Student: Which surface does the nanobody cover on our target, the bacterial glycine cleavage system H protein?

Target sequence: MAYPDDRKYTKDHEWVRISGDMAEVGITDFAQQQLGDVVYMELPDVGATLTAGQSFGSIESVKAVSELFAPVSGEVVEVNAPLKDHPEAVNKSPHDAWMLKVRISNPGDAAGLLDSAQYQGLLG

Starting nanobody: EVQLQASGGGLVQAGGSLRLSCAASRSLFFFQIVGWYRQAPGKQRELVASIRNHRRTEYPDSVKGRFAISRDNAENTVYLQMNSLKPEDTAVYYCNTKTLGGEEFWGQGTQVTVSS

A model of the two together, with the target as the first chain:
Amino acid sequence: MAYPDDRKYTKDHEWVRISGDMAEVGITDFAQQQLGDVVYMELPDVGATLTAGQSFGSIESVKAVSELFAPVSGEVVEVNAPLKDHPEAVNKSPHDAWMLKVRISNPGDAAGLLDSAQYQGLLG
Amino acid sequence: EVQLQASGGGLVQAGGSLRLSCAASRSLFFFQIVGWYRQAPGKQRELVASIRNHRRTEYPDSVKGRFAISRDNAENTVYLQMNSLKPEDTAVYYCNTKTLGGEEFWGQGTQVTVSS
């Protein structure tokens, strides 16, 4: 699967798509492949504050539970309730399956993130 | 297949230092957690140090402040610097990796012996 150029990536296999002061967050195709069939997600409530690099929730597959790490600091303004009800969409279309929408509080957080080519090179 | 090769063990006097190395056959970013465990005769294997992709580390109280884990992503190698060694640190040391999906891989052990 291609890693879209319209977003940035973390070393913890999250993606963040930024438009203005708003960001969408999800996990990469690599992460969903390693996890296997996703069955549950624990996501923060609207209004929660995220700190870049710190855990914001968790994702559970049939094989494991893993923490989700914030790509950027900000306030959660939307949670994808349909995705929580149908978590298998993460496996089917990981780069369309946004989990959160965040109002970015620190624009400089994006400077340390990876573009598509850098992320793919990290995977080898 | 993931292969882990641990090295750097040996005999050292109390108060001395050793550095263990663990070379992985794959990029360290394939794993969520990389770390070191040890097992002394008659004891259960215990965590000594771990490090995540985002570099958060974990140490038990018995080694905190004396041991330091680090990683070299370019060489796919994890290091354990062991300082101020004590006889009770004598054990076989094993490197370990774990993927996001929970699959674990273990290296062969390297013996560390600390004499008085």

Tutor: Numbering each chain sequentially, it covers the target's helical residues F30, A31, Q34, L35 and L122, strand residues H13, S66, E67 and F69, and loop residue K11. Every structure and binding outcome here is a computed prediction, not a measurement.

Student: The binder's F30, in CDR1, packs against the target's own F30 and hydrogen bonds to Q34 through its backbone. H54, in CDR2, rests on target F69. What do F30W and H54R do together?

Tutor: The variant scores far below the start, with no reliable pose. One mutation enlarges a ring and the other adds positive charge, but their effects can't be separated here.

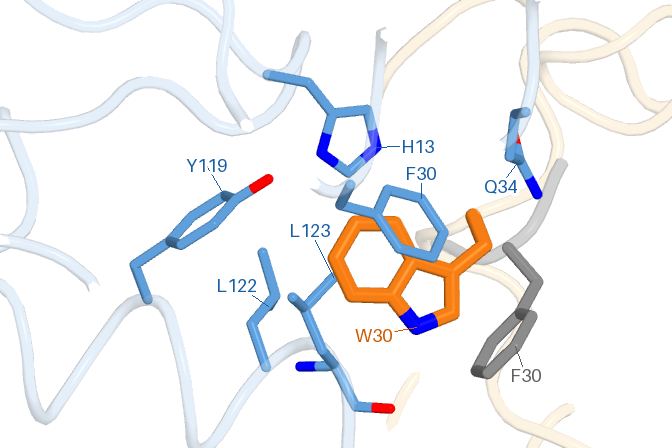
F30W overlaid on the earlier pose near target F30, Q34 and L123, with old side chains gray, new ones orange and target residues blue. Here and below, any dashes link polar atoms that lie close in one sampled model; the text follows the consensus of the predictions, so the two can differ.

Student: L100, in CDR3, nestles among target H13, A31, Q34 and L35, with a backbone hydrogen bond to Q34. What about L100E with F30I?

Tutor: Predicted affinity falls sharply, and the binder's placement is uncertain. Burying a charge in that largely nonpolar pocket is probably costly, though losing the ring at 30 may also matter.

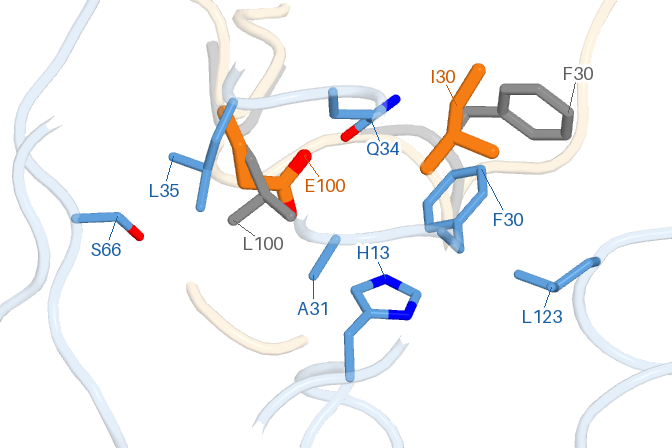
L100E and F30I superimposed on the earlier pose, beside target H13, F30, Q34 and L35.

Student: And L100A with G102K? The CDR3 glycine only grazes target A64.

Tutor: That is predicted to destabilize the complex greatly, leaving no dependable pose. Alanine may underfill the pocket, or lysine may restrict a loop that needs glycine's flexibility.

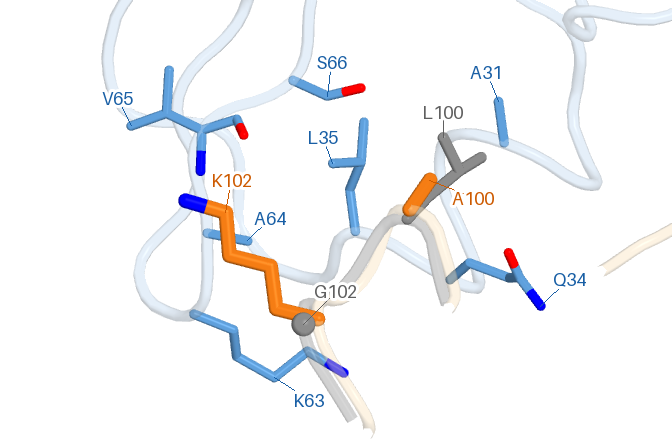
L100A and G102K placed on the earlier pose, near target Q34, L35 and A64.

Student: In CDR1, F29 packs on target K11 and L122, its backbone bonding to H13. In CDR2, R56 forms a salt bridge with target E67. What happens with F29E and R56K?

Tutor: Predicted affinity rises, and this becomes the working design. E29 keeps only the L122 packing, K56 has no stable partner, and binder H54 gains a hydrogen bond to the target's K11 backbone. These contacts don't readily explain the gain, and neither mutation can take sole credit.

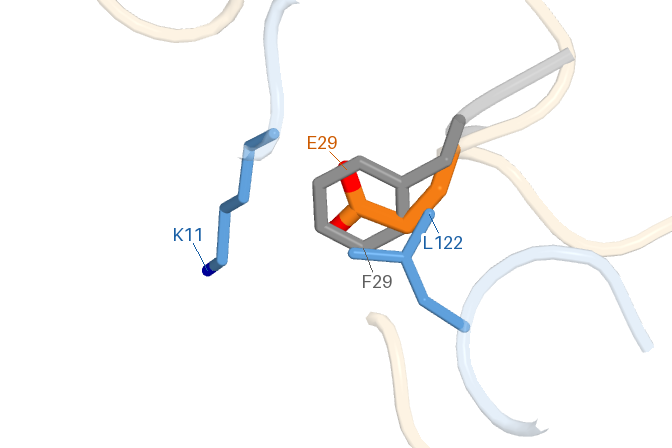
F29E with target K11 and L122.

Student: R26, in CDR1, just brushes target L123. How does R26K fare with G102T, beside target A64?

Tutor: It scores far below the working design and has no convincing pose. Lysine preserves the charge, so I suspect branched threonine constrains CDR3, but the pair can't establish that.

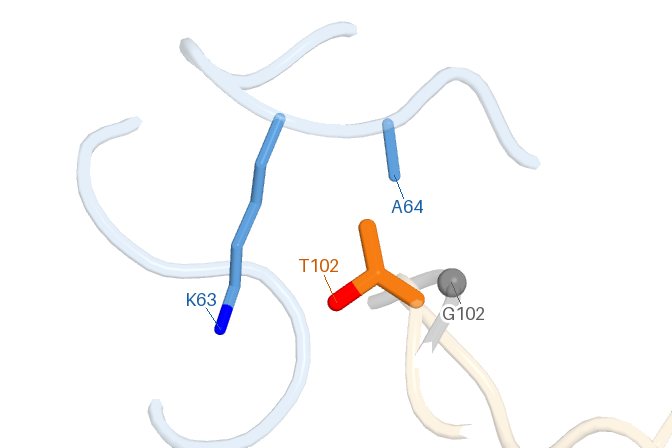
G102T near target K63 and A64.

Student: R55, in CDR2, makes a salt bridge with target D12, while G101, in CDR3, lightly touches Q34, L35, K63 and A64. What of R55Y with G101A?

Tutor: The variant is predicted to bind much more weakly, without a settled pose. Tyrosine cannot replace the charge pairing, and even a methyl group at 101 might crowd the loop.

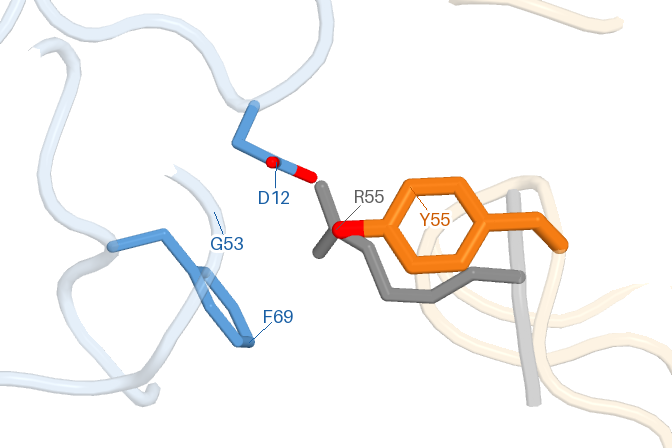
R55Y overlaid on the earlier pose, with target D12, G53 and F69.

Student: Suppose we make F30Y, against the target's F30, and L100R, in the pocket by L35.

Tutor: Predicted affinity is far lower. Y30 keeps the phenylalanine's contacts. R100 hydrogen bonds to target S66 and the D12 backbone and packs on Q34, L35 and S66, but loses the H13 and A31 packing and the backbone bond to Q34. The polar gains probably don't repay those losses, although tyrosine may contribute.

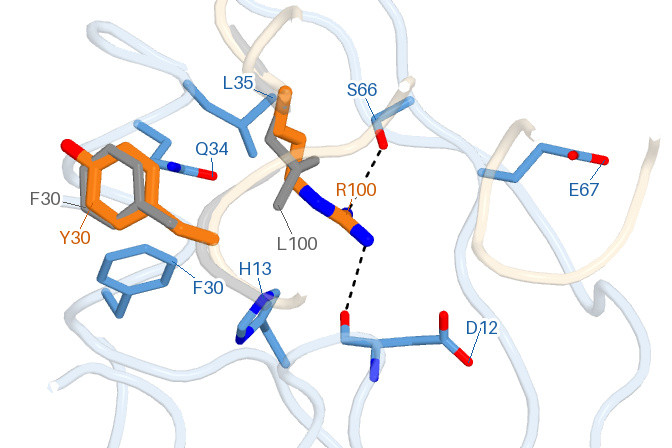
L100R and F30Y among target D12, F30, Q34, L35 and S66.

Student: E29 lies against target L122, and R26 skims L123. What do E29D and R26A give?

Tutor: They are predicted to destabilize the complex severely, and no clear pose emerges. Aspartate holds its charge nearer the backbone, which may disturb CDR1, or the arginine may support that loop in ways its target contacts don't reveal.

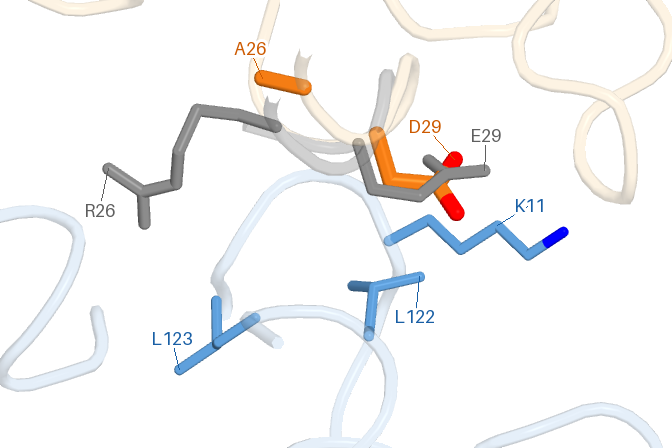
E29D and R26A near target K11, L122 and L123.

Student: What about L100F alone, replacing the leucine between target H13, A31, Q34 and L35?

Tutor: Predicted affinity drops steeply, with no trustworthy pose. Phenylalanine is nonpolar too, so the likely problem is shape: a broad, rigid ring may not fit where leucine does.

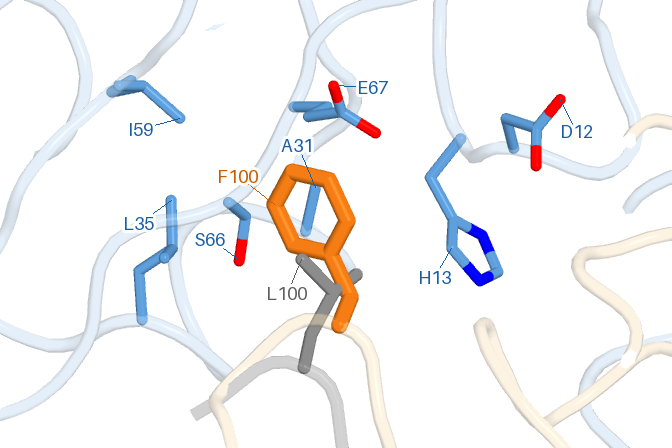
L100F surrounded by target H13, A31, L35 and S66.

Student: Next door in CDR3, T99 packs on target Q34. How does T99G do?

Tutor: It scores far below the working design, and its placement is unresolved. Glycine removes the side chain that meets Q34 and may loosen the backbone that positions L100.

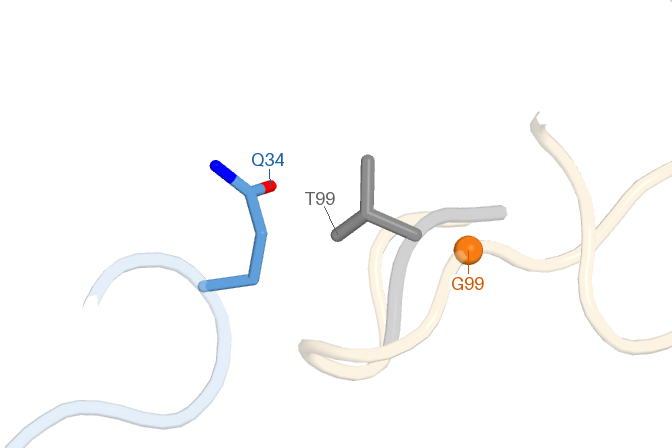
T99G beside target Q34.

Student: What if F30K replaces the ring against target F30, while G101M adds a side chain near Q34 and K63?

Tutor: That variant is predicted to bind far more weakly and lacks a credible pose. Lysine brings charge to a nonpolar contact, and methionine may not have room. Either could be responsible.

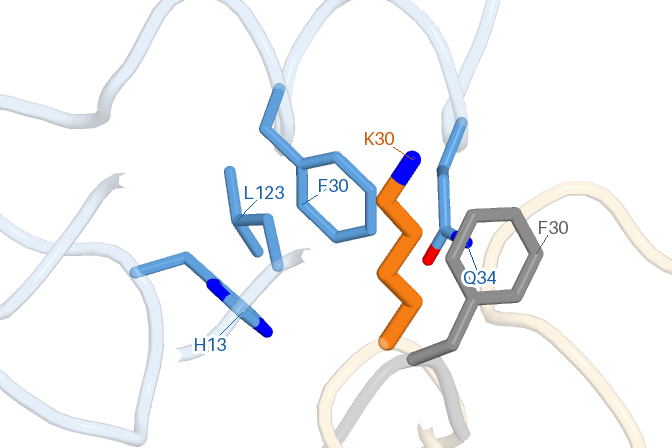
F30K superimposed on the earlier pose, near target H13, F30, Q34 and L123.

Student: And F30W by itself, where phenylalanine contacts target F30 and Q34?

Tutor: It is predicted to stabilize the complex and is carried forward. W30 keeps both contacts, packs on target L123 and hydrogen bonds to that residue's backbone, although binder H54 loses its bond to K11. Tryptophan's larger surface and ring NH probably suit this site. That casts suspicion on H54R in the earlier pairing, though positions 29 and 56 also differed then.

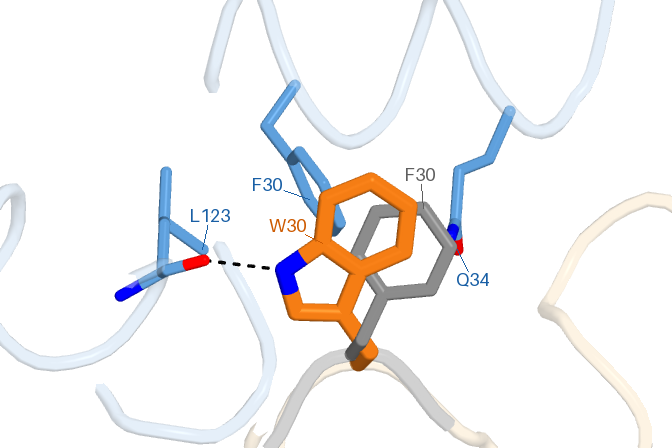
F30W with target F30, Q34 and L123.

Student: So W30 now touches target F30, Q34 and L123. What does W30M do?

Tutor: Predicted affinity falls a long way. M30 retains only the packing on target F30, and Q34 also loses its packing with binder T99 and its bond to the L100 backbone. The ring seems to help seat CDR3 as well as CDR1.

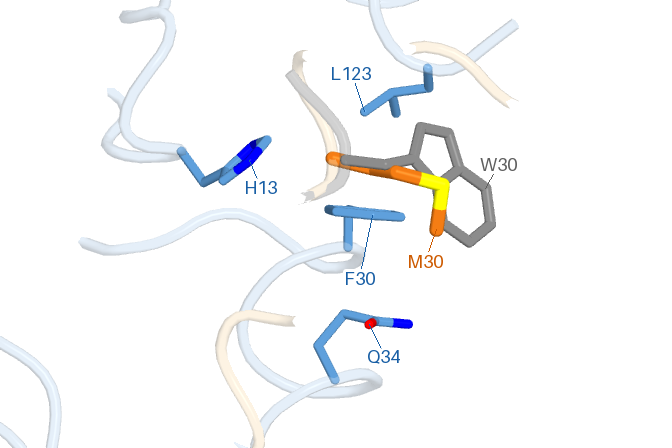
W30M near target H13, F30, Q34 and L123.

Student: In the working design, E29 packs on target L122 and its backbone bonds to H13. What about E29A?

Tutor: Predicted affinity is higher, so we keep it. A29 preserves both contacts, and packing on target L123 shifts from binder W30 to S27. Neither preserved contact needs a long side chain, and shedding an unpaired charge may help.

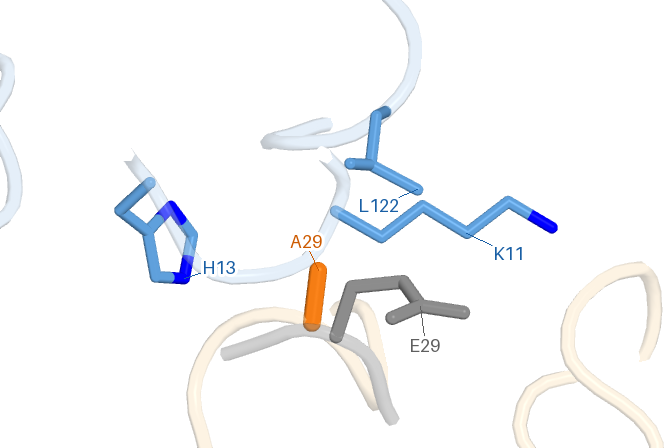
E29A with target K11, H13 and L122.

Student: Then A29H, at that H13 and L122 site, combined with L100F in the leucine's pocket?

Tutor: This scores far below the working design, with no reliable pose. L100F had the same effect alone, so we learn little about histidine.

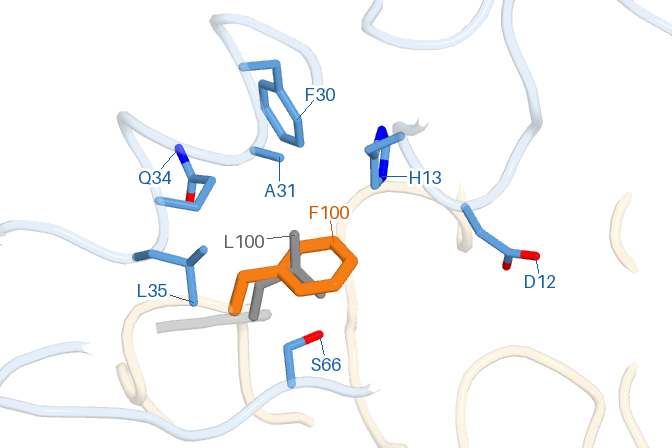
L100F amid target H13, A31, Q34 and L35.

Student: In CDR2, N53 now only grazes target D12 and F69, and H54 barely reaches D12. What do N53D and H54Y do?

Tutor: The variant is predicted to bind more tightly and becomes the working design. D53 packs on target F69, and Y54 on K11. D53 also sits close to the like charges of D12 and E67, so the added packing may outweigh some repulsion. We can't tell which mutation matters more.

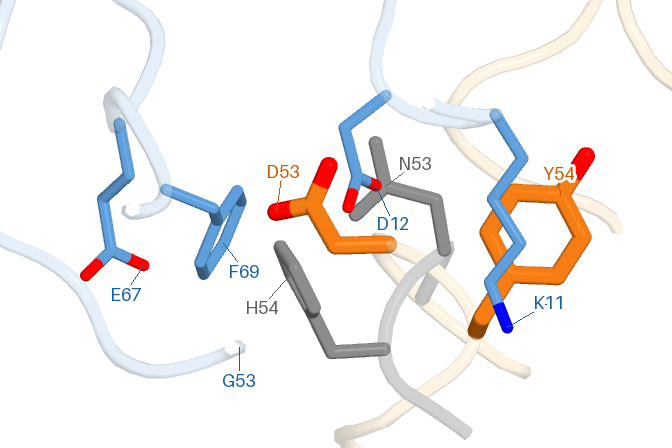
N53D and H54Y near target K11, D12, E67 and F69.

Student: How about D53Y, replacing that aspartate on target F69, near D12 and E67?

Tutor: Predicted affinity is lower. Y53 packs on target E67 and F69 and hydrogen bonds to the E67 backbone, but binder R55 loses a bond to the target's G53 backbone, and T99 loses its Q34 packing. The bulky ring may shift the binder enough to cost more than it adds.

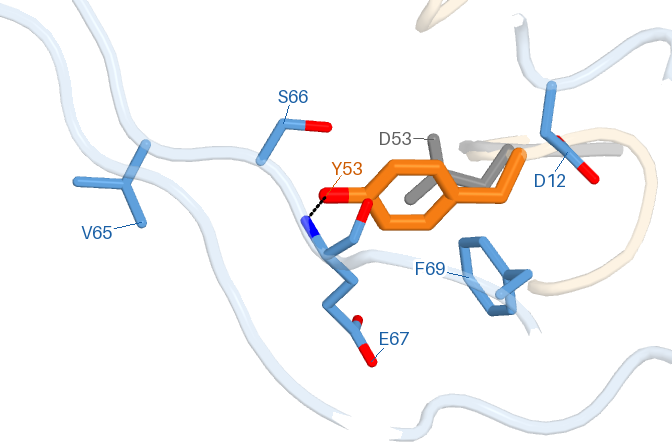
D53Y beside target D12, E67 and F69.

Student: Which design comes out best overall?

Tutor: The one carrying F29A, F30W, N53D, H54Y and R56K. It scores far above the start, and its interface is confidently predicted.

Final nanobody: EVQLQASGGGLVQAGGSLRLSCAASRSLAWFQIVGWYRQAPGKQRELVASIRDYRKTEYPDSVKGRFAISRDNAENTVYLQMNSLKPEDTAVYYCNTKTLGGEEFWGQGTQVTVSS

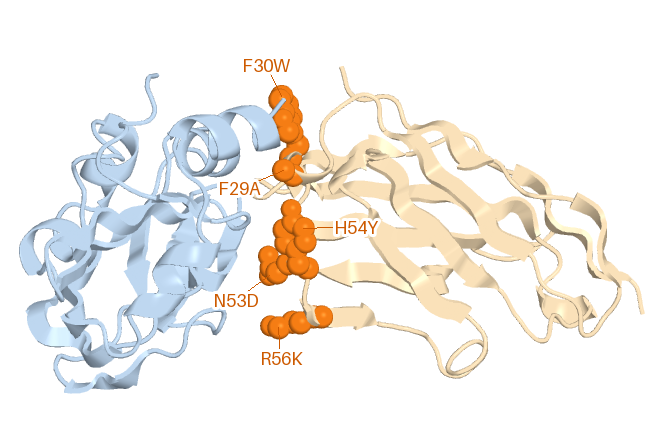
The final complex, with the target pale blue, the binder pale orange and side chains that differ from the start as orange spheres.

Student: What does this target want from a binder?

Tutor: The predictions favor leucine at binder position 100, against target A31, Q34 and L35, and tryptophan at 30, against target F30 and the L123 backbone. Target Q34 ties these together, bonding to the backbones of binder W30, L100 and G101 and packing with T99. Alanine is enough at 29, while binder S27 and Q32 hydrogen bond to the target's L122 backbone and S66, respectively.

In CDR2, the predictions favor compact D53 on target F69 together with aromatic Y54 on K11. Positive side chains complement the target's acids, with R55 pairing with D12 and, in the final model, K56 with E67.

They disfavor phenylalanine at 100, glycine at 99, methionine at 30 and tyrosine at 53. Charged or smaller residues at 100, and replacements for G101 or G102, also look risky, though those appear only alongside other mutations.